Target, an archaeal DUF2299 domain-containing protein: MTFCADFYEAVDELSEYVKKRYGLDVKEISRINCNEKTESELRGVIVRGKKPVIFVRAVCDGETCRIGFKFKTSAKKKHEIEELYKEEFGTTLPEFLGYKLFGDLDPVREVAPLCVVEEDLKEVERCFNKLLKILERSKVLVPPKKKVRRLEKALID

Starting design, an 85-residue minibinder: MSELEREIREEFKDELRELVKRMAKEEPRSAKIELKIGSYKVELRLREFSDGTIIFYFVLKDEDGNVDVTKFEISEEEFEELLSQ

Predicted starting complex, target first:
Amino acid sequence: MTFCADFYEAVDELSEYVKKRYGLDVKEISRINCNEKTESELRGVIVRGKKPVIFVRAVCDGETCRIGFKFKTSAKKKHEIEELYKEEFGTTLPEFLGYKLFGDLDPVREVAPLCVVEEDLKEVERCFNKLLKILERSKVLVPPKKKVRRLEKALID
Amino acid sequence: MSELEREIREEFKDELRELVKRMAKEEPRSAKIELKIGSYKVELRLREFSDGTIIFYFVLKDEDGNVDVTKFEISEEEFEELLSQ
């Protein structure tokens, strides 16, 4: 029971973060069916205006969560993402898990970086943060470039 | 504000006030209370997010393990009002 609420909190944090940092919204396509004895699922999409940019899916089975971001990419960008994934996670991107998570993953035109983590709020939030880091480093997500960004960098340093 | 949100606010006003008082301490920026109402387990949560938004979560778990979450934003005005009581 506690984890279903934890998961809602993690999704709300993701939504607030992507809105604040990238000006994007997270929309749910289907609601999490939270049952602590079976399986819980989220399907969502990060949009720019009305345009889908990234499809989000999380499936939690009471012990672990499989969480992924699926998006369209080029072969060059896919290779870059796979290298960044190795750097961030220390392992090769598990392609078969991506197919299981999304079902309709196009192996040529799409990529789905993903985590398999324990069913725990901190682990889910860490997963989201690591995946977002890869997307930012690969420029799939780009923060604002104007004076506000310059000011934020000055304050952080 | 939906009728359900209004009913939850009224029914659990004392718990919400307690959550606000706990969250108003510098860290952590969240608080929760667990209750049992009949055969249901109820969890009330309050959390402040990085943009300053405050969300209240009403978590209802039945005996079969089904979990239903109702959530709504707590305005700055409502937060300060509850904190002052």

The site centred on a helical face of the target, where Ala5 and Tyr8 lay among the acidic Asp6, Glu9, Asp12, Glu13 and Glu16, with Glu125 nearby. The binder laid strands 2 to 4 across this face, and strand 4 also formed backbone hydrogen bonds with the target's Cys34 and Glu36. All structures and binding effects described here were computed, so however believable, they remain unmeasured predictions.

Each mutant was built from and compared with the current lead, initially the starting design. Substitutions always refer to the binder.

## Mutant 1: p.Asn66Tyr

Asn66, on strand 4, formed a hydrogen bond with the target's Asn35. Replacing it with tyrosine was predicted to weaken binding, and the starting design remained the lead. The mutant could not be placed reliably on the target. A large aromatic ring probably could not reproduce the short polar contact made by the amide.

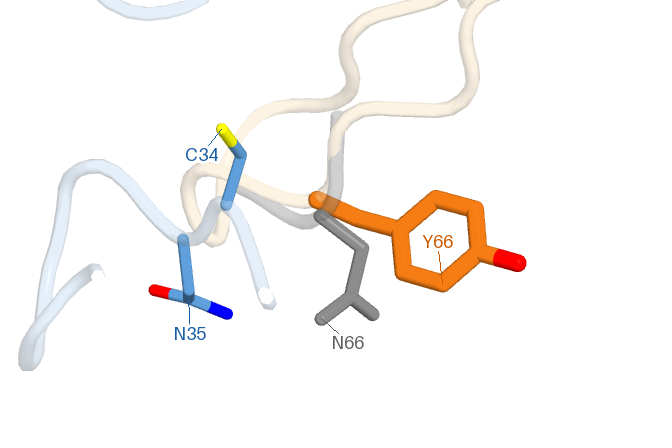
The p.Asn66Tyr mutant is overlaid on the earlier pose beside target Cys34 and Asn35, with the old side chain gray, the new one orange and target residues blue. These views use one predicted model apiece and draw its polar contacts as dashes; the text goes by what most predictions agree on, which may be fewer bonds.

## Mutant 2: p.Lys71Arg

Further along strand 4, Lys71 lay against the target's Asp12 and formed a salt bridge with it. The arginine mutant was expected to be a stronger binder and became the current lead. Arg71 kept the salt bridge and rested against the target's Tyr8, suggesting that its broad, flat guanidinium group could serve both an acid and an aromatic neighbour. The gain came despite the loss of a hydrogen bond from binder Arg45 to the target's Thr2 backbone, and of contact between binder Val67 and target Cys4.

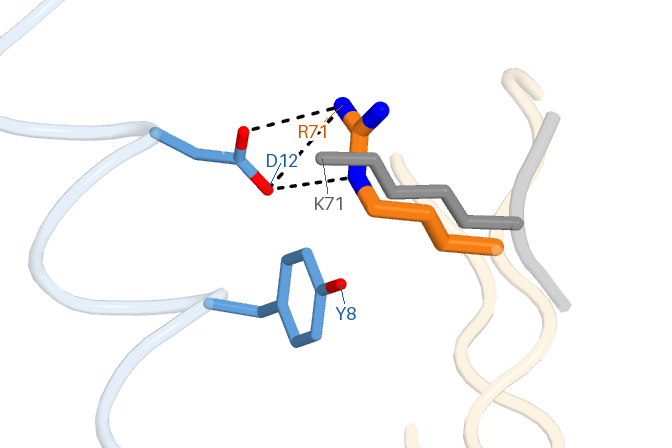
The p.Lys71Arg substitution is shown with target Tyr8 and Asp12.

## Mutant 3: p.Gly65Thr

At the start of strand 4, Gly65 made a main-chain hydrogen bond with the backbone of the target's Glu36. Threonine here was predicted to weaken binding greatly, and the mutant was set aside. No dependable complex emerged. Glycine permits close backbone approach and unusual backbone angles, either of which a β-branched side chain might obstruct.

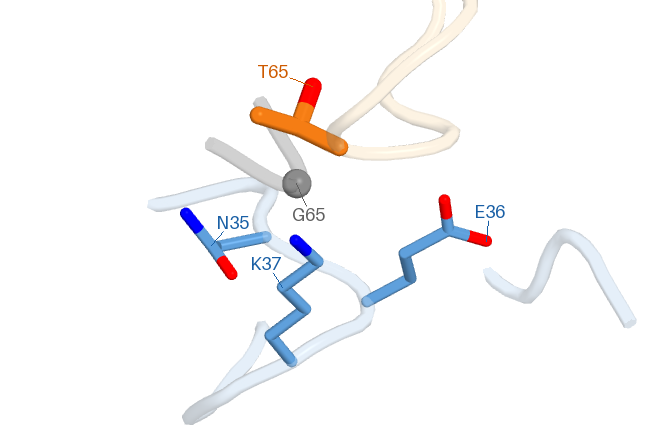
The p.Gly65Thr mutant is overlaid on the earlier pose near target Asn35, Glu36 and Lys37.

## Mutant 4: p.Gly65Phe

The same glycine, paired with the backbone of target Glu36, was next changed to phenylalanine. This mutant was expected to be a much weaker binder than the current lead and was dropped. Its position on the target was also uncertain. Since a small polar group and a large hydrophobic one both fared poorly, the likely requirement was glycine's compactness or flexibility.

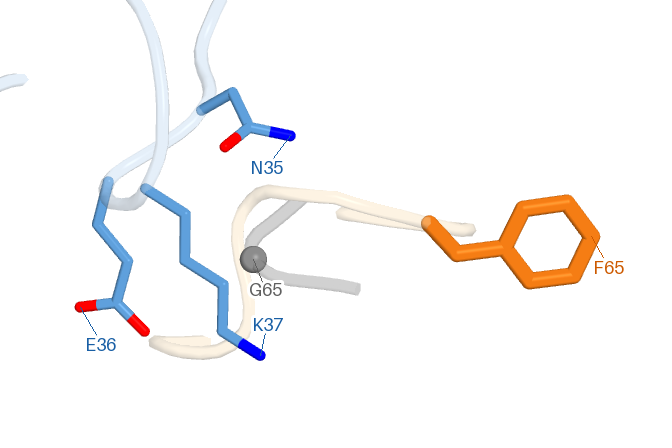
The p.Gly65Phe mutant is overlaid on the earlier pose near target Asn35, Glu36 and Lys37.

## Mutant 5: p.Arg71Ser

In the current lead, Arg71 touched the target's Tyr8 and paired with its Asp12. A sharp weakening of binding was predicted for serine, so arginine stayed. The mutant had no well-defined binding mode. Being short and uncharged, serine could not form the salt bridge and probably fell short of the aromatic ring.

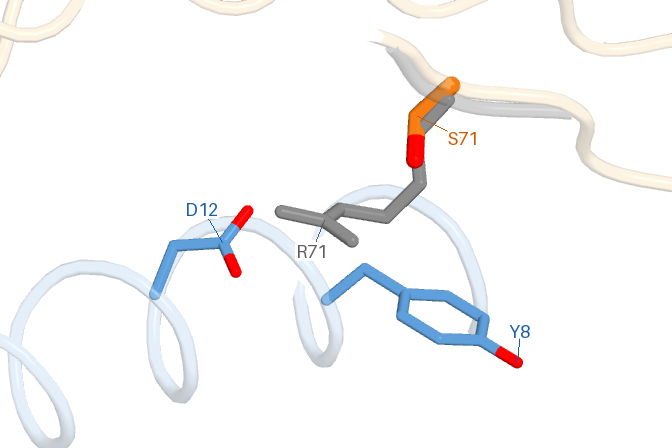
The p.Arg71Ser mutant is overlaid on the earlier pose beside target Tyr8 and Asp12.

## Mutant 6: p.Phe49His

Phe49, on strand 2, rested on the target's Asp12 and Glu13. Histidine was predicted to strengthen binding, and this mutant, which also carried Arg71, became the current lead. His49 kept both contacts, reached target Glu9 and formed a hydrogen bond with Glu13. A polar ring plausibly suited these carboxylates better than a hydrocarbon one. The adjoining binder loop also changed partners: Ser50 moved its hydrogen bonds from target Glu16 to Glu13, and Asp51 lost a backbone hydrogen bond with Glu16.

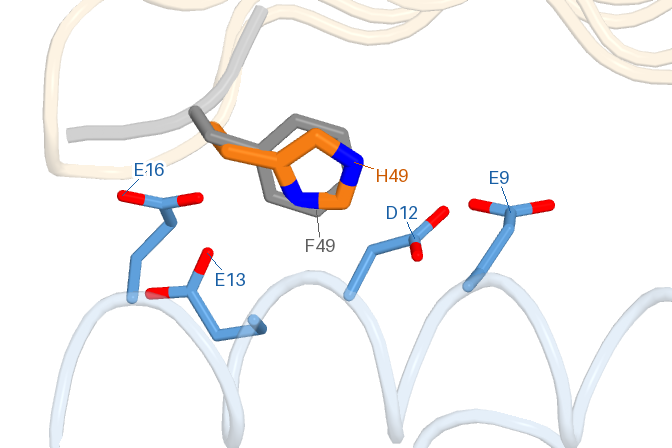
The p.Phe49His substitution is shown with target Glu9, Asp12, Glu13 and Glu16.

## Mutant 7: p.Arg47Gln

Arg47, also on strand 2, formed salt bridges with the target's Glu9, Glu13 and Glu125. With glutamine in its place, the design was expected to be a far weaker binder, and the lead was unchanged. No convincing arrangement of the complex was found. Glutamine can donate hydrogen bonds, but it presumably lacked the charge and reach needed to engage this cluster of acids.

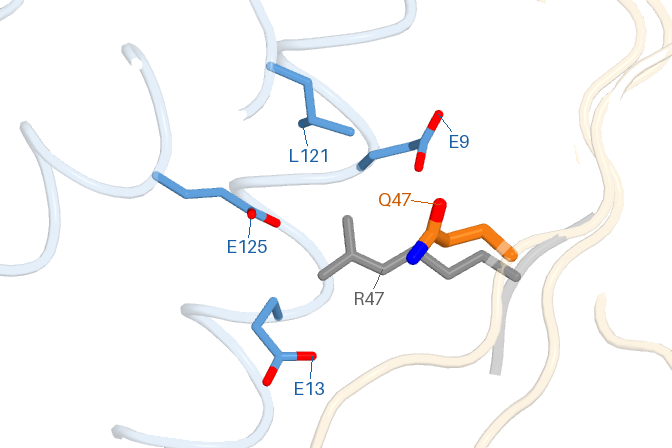
The p.Arg47Gln mutant is overlaid on the earlier pose among target Glu9, Glu13, Leu121 and Glu125.

## Mutant 8: p.Arg71Glu

This substitution reversed the charge of Arg71, the partner of target Tyr8 and Asp12. It was predicted to weaken binding severely and was not kept. Although the mutant's placement was too uncertain to assign contacts, a likely cause was that attraction to Asp12 had given way to repulsion.

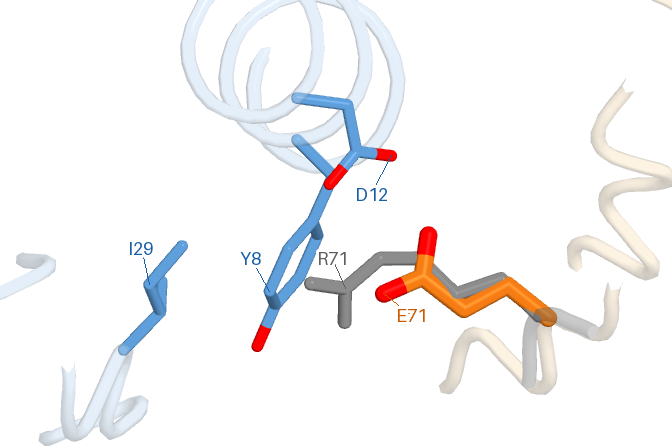
The p.Arg71Glu mutant is overlaid on the earlier pose near target Tyr8, Asp12 and Ile29.

## Mutant 9: p.Arg71Asp

The shorter acid, aspartate, then replaced the same arginine beside target Tyr8 and Asp12. A much weaker binder was expected, and Arg71 was again retained. This mutant likewise lacked a reliable bound structure. Taken together, the variants suggested that position 71 needed a long, positive side chain, as neutral serine had also fared badly.

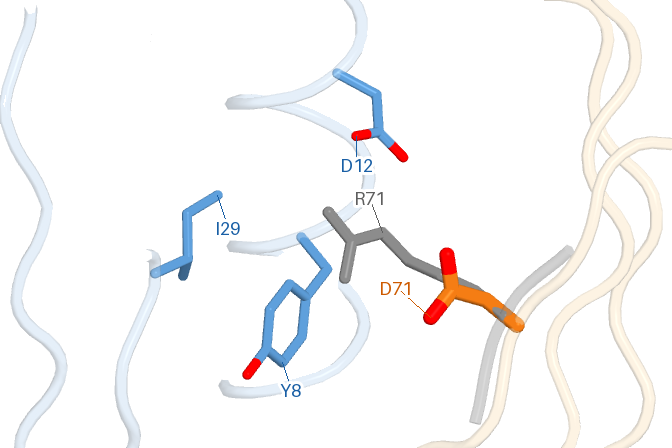
The p.Arg71Asp mutant is overlaid on the earlier pose near target Tyr8, Asp12 and Ile29.

## Mutant 10: p.Arg45His

Arg45, on strand 2, lay over the target's Ala5 and formed salt bridges with its Asp6 and Glu9. Histidine was predicted to weaken binding substantially, leaving the current lead in place. His45 touched target Met1 and hydrogen-bonded to Glu9, but the salt bridges were gone. Binder Arg47 also lost its salt bridge with target Glu13, and binder Val59 its contact with Ala5. A shorter, mostly neutral ring was apparently a poor replacement for a full positive charge.

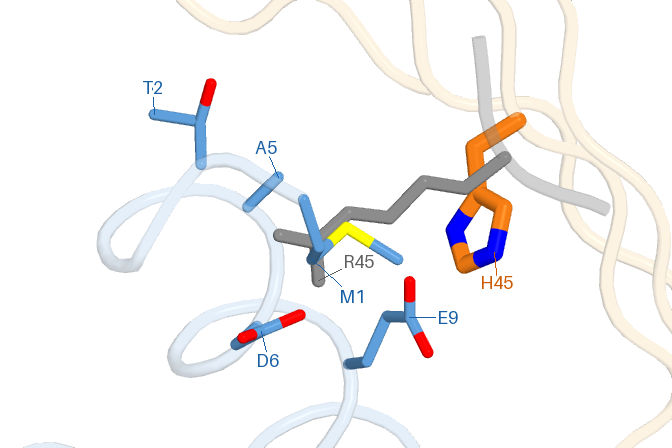
The p.Arg45His substitution is shown with target Met1, Thr2, Ala5, Asp6 and Glu9.

## Mutant 11: p.Tyr57Phe

On strand 3, Tyr57 nestled against the target's Tyr8, Glu9 and Asp12 and hydrogen-bonded to Asp12. The phenylalanine mutant was expected to be a far weaker binder and was discarded. The complex could not be modelled with confidence. Because only the hydroxyl had been removed, its bond to Asp12 was probably important.

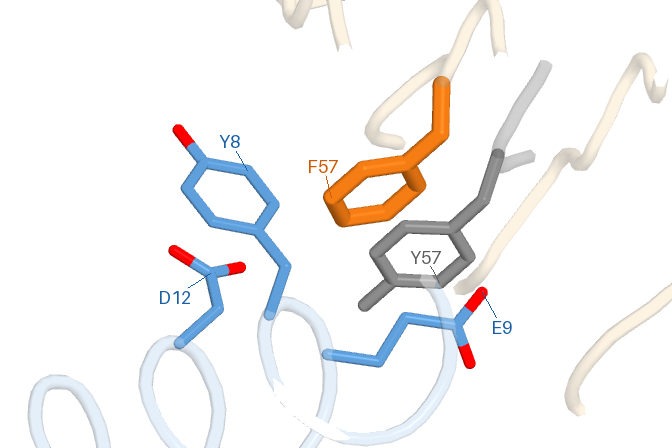
The p.Tyr57Phe substitution is shown with target Tyr8, Glu9 and Asp12.

## Mutant 12: p.Glu43Leu

Glu43, on strand 2, formed a hydrogen bond with the target's Thr2 in the current lead. Leucine was predicted to weaken binding greatly, so glutamate was kept. No trustworthy complex was obtained. A leucine side chain cannot form hydrogen bonds, although the loss of this peripheral contact hardly explained so large an effect.

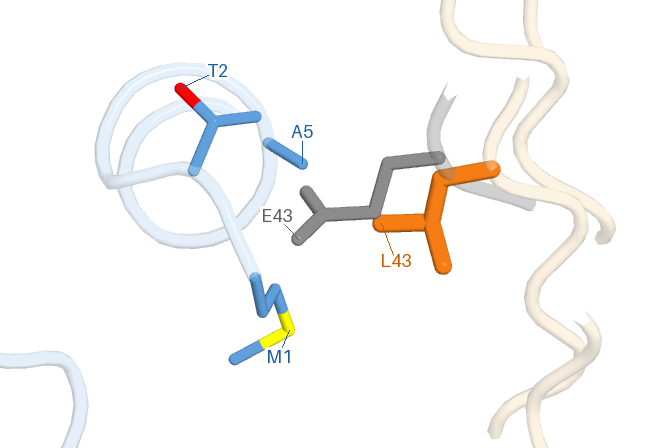
The p.Glu43Leu substitution is shown with target Met1, Thr2 and Ala5.

## Mutant 13: p.Tyr57Lys

Lysine was substituted for Tyr57, which contacted target Tyr8 and Glu9 and hydrogen-bonded to Asp12. The result was expected to be a much weaker binder and was not carried forward. How it would sit on the target was unresolved. Positive charge alone seemed insufficient, even among acids. With the phenylalanine result, this suggested that the position needed both the ring and its hydroxyl.

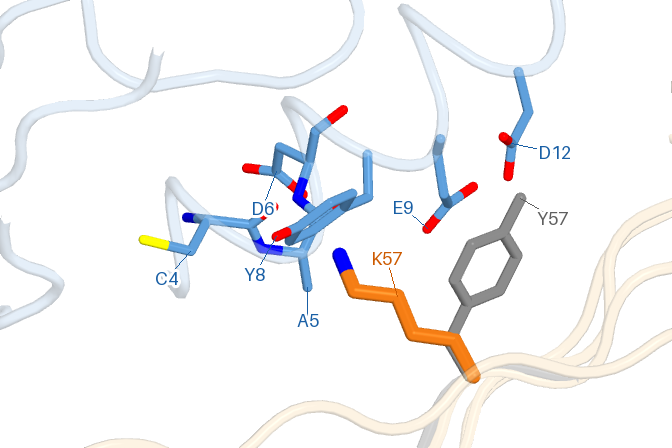
The p.Tyr57Lys mutant is overlaid on the earlier pose near target Cys4, Ala5, Asp6, Tyr8, Glu9 and Asp12.

## Mutant 14: p.Arg47His

Arg47, which bridged the target's Glu9, Glu13 and Glu125, was changed to histidine. Binding was predicted to weaken sharply, and the current lead stood. His47 only grazed Glu9, while binder His49 lost its packing against target Glu13 and binder Tyr57 its packing against Asp12. Like glutamine, histidine was probably too short and insufficiently charged to span the cluster.

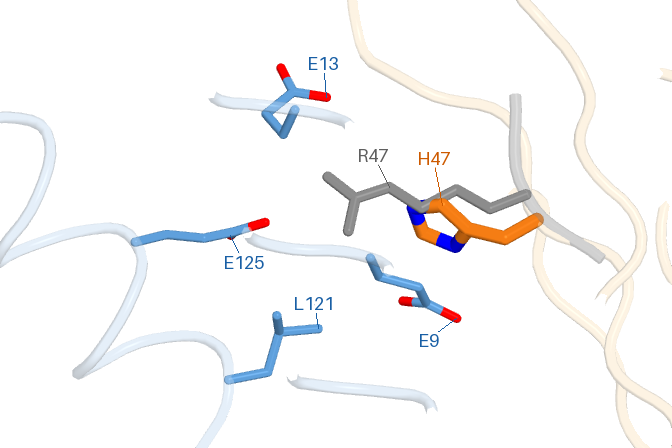
The p.Arg47His substitution is shown with target Glu9, Glu13, Leu121 and Glu125.

## Mutant 15: p.Asp51Glu

Asp51, in the loop between strands 2 and 3, lay against the target's Glu16, bringing like charges close together. The glutamate mutant was expected to be a stronger binder and took over as the current lead. Glu51 still touched Glu16 and formed a backbone hydrogen bond with it, but now also contacted the target's Lys20 and made a salt bridge there. Binder Thr53 gained a hydrogen bond with Glu16. The extra methylene probably carried the negative charge away from a repelling neighbour and towards an attracting one.

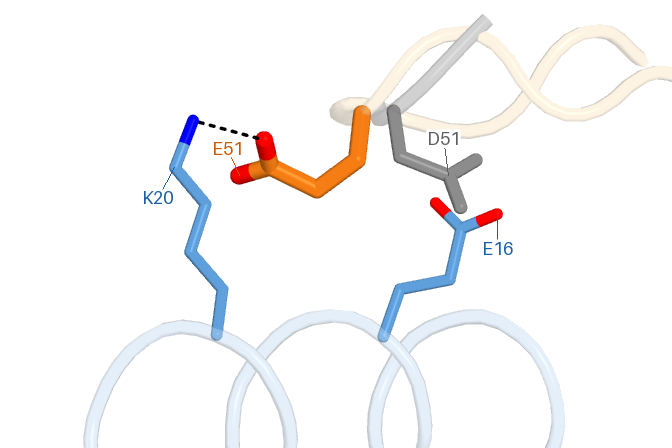
The p.Asp51Glu substitution is shown with target Glu16 and Lys20.

## The final design

The best design overall was p.Phe49His/p.Asp51Glu/p.Lys71Arg. It had a confidently modelled interface and was expected to be a much stronger binder than the starting design.

Final sequence: MSELEREIREEFKDELRELVKRMAKEEPRSAKIELKIGSYKVELRLREHSEGTIIFYFVLKDEDGNVDVTRFEISEEEFEELLSQ

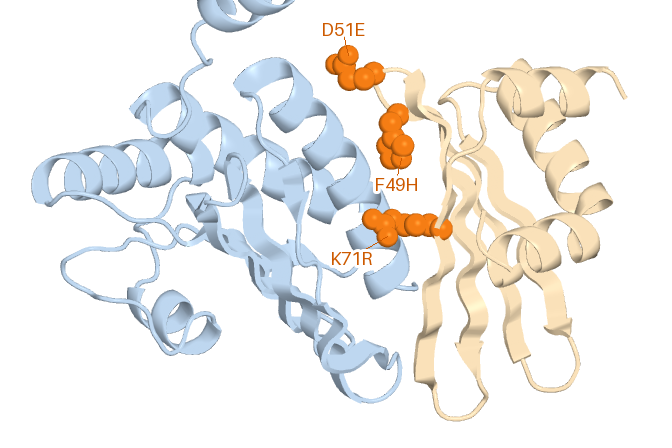
The whole final complex is shown with the target pale blue, the binder pale orange and the side chains that differ from the start as orange spheres.

## What the target wanted

The predictions favoured long, positive side chains facing the target's acids: binder Arg45 at Asp6 and Glu9, Arg47 among Glu9, Glu13 and Glu125, and Arg71 at Asp12 and Tyr8. They also favoured rings able to form hydrogen bonds, with binder Tyr57 engaging target Asp12 and His49 engaging Glu13. At binder position 51, an acid long enough to reach target Lys20 was preferred.

Along strand 4, the models favoured keeping Gly65 for backbone pairing and Asn66 for its polar contact. Binder Val59, Val67 and Val69 supplied hydrophobic packing, though these positions were never varied. The changes to avoid, on these predictions, were shortening or neutralising the arginines, placing an acid at position 71, removing the hydroxyl or ring of Tyr57, adding bulk at positions 65 or 66, and replacing Glu43 with leucine.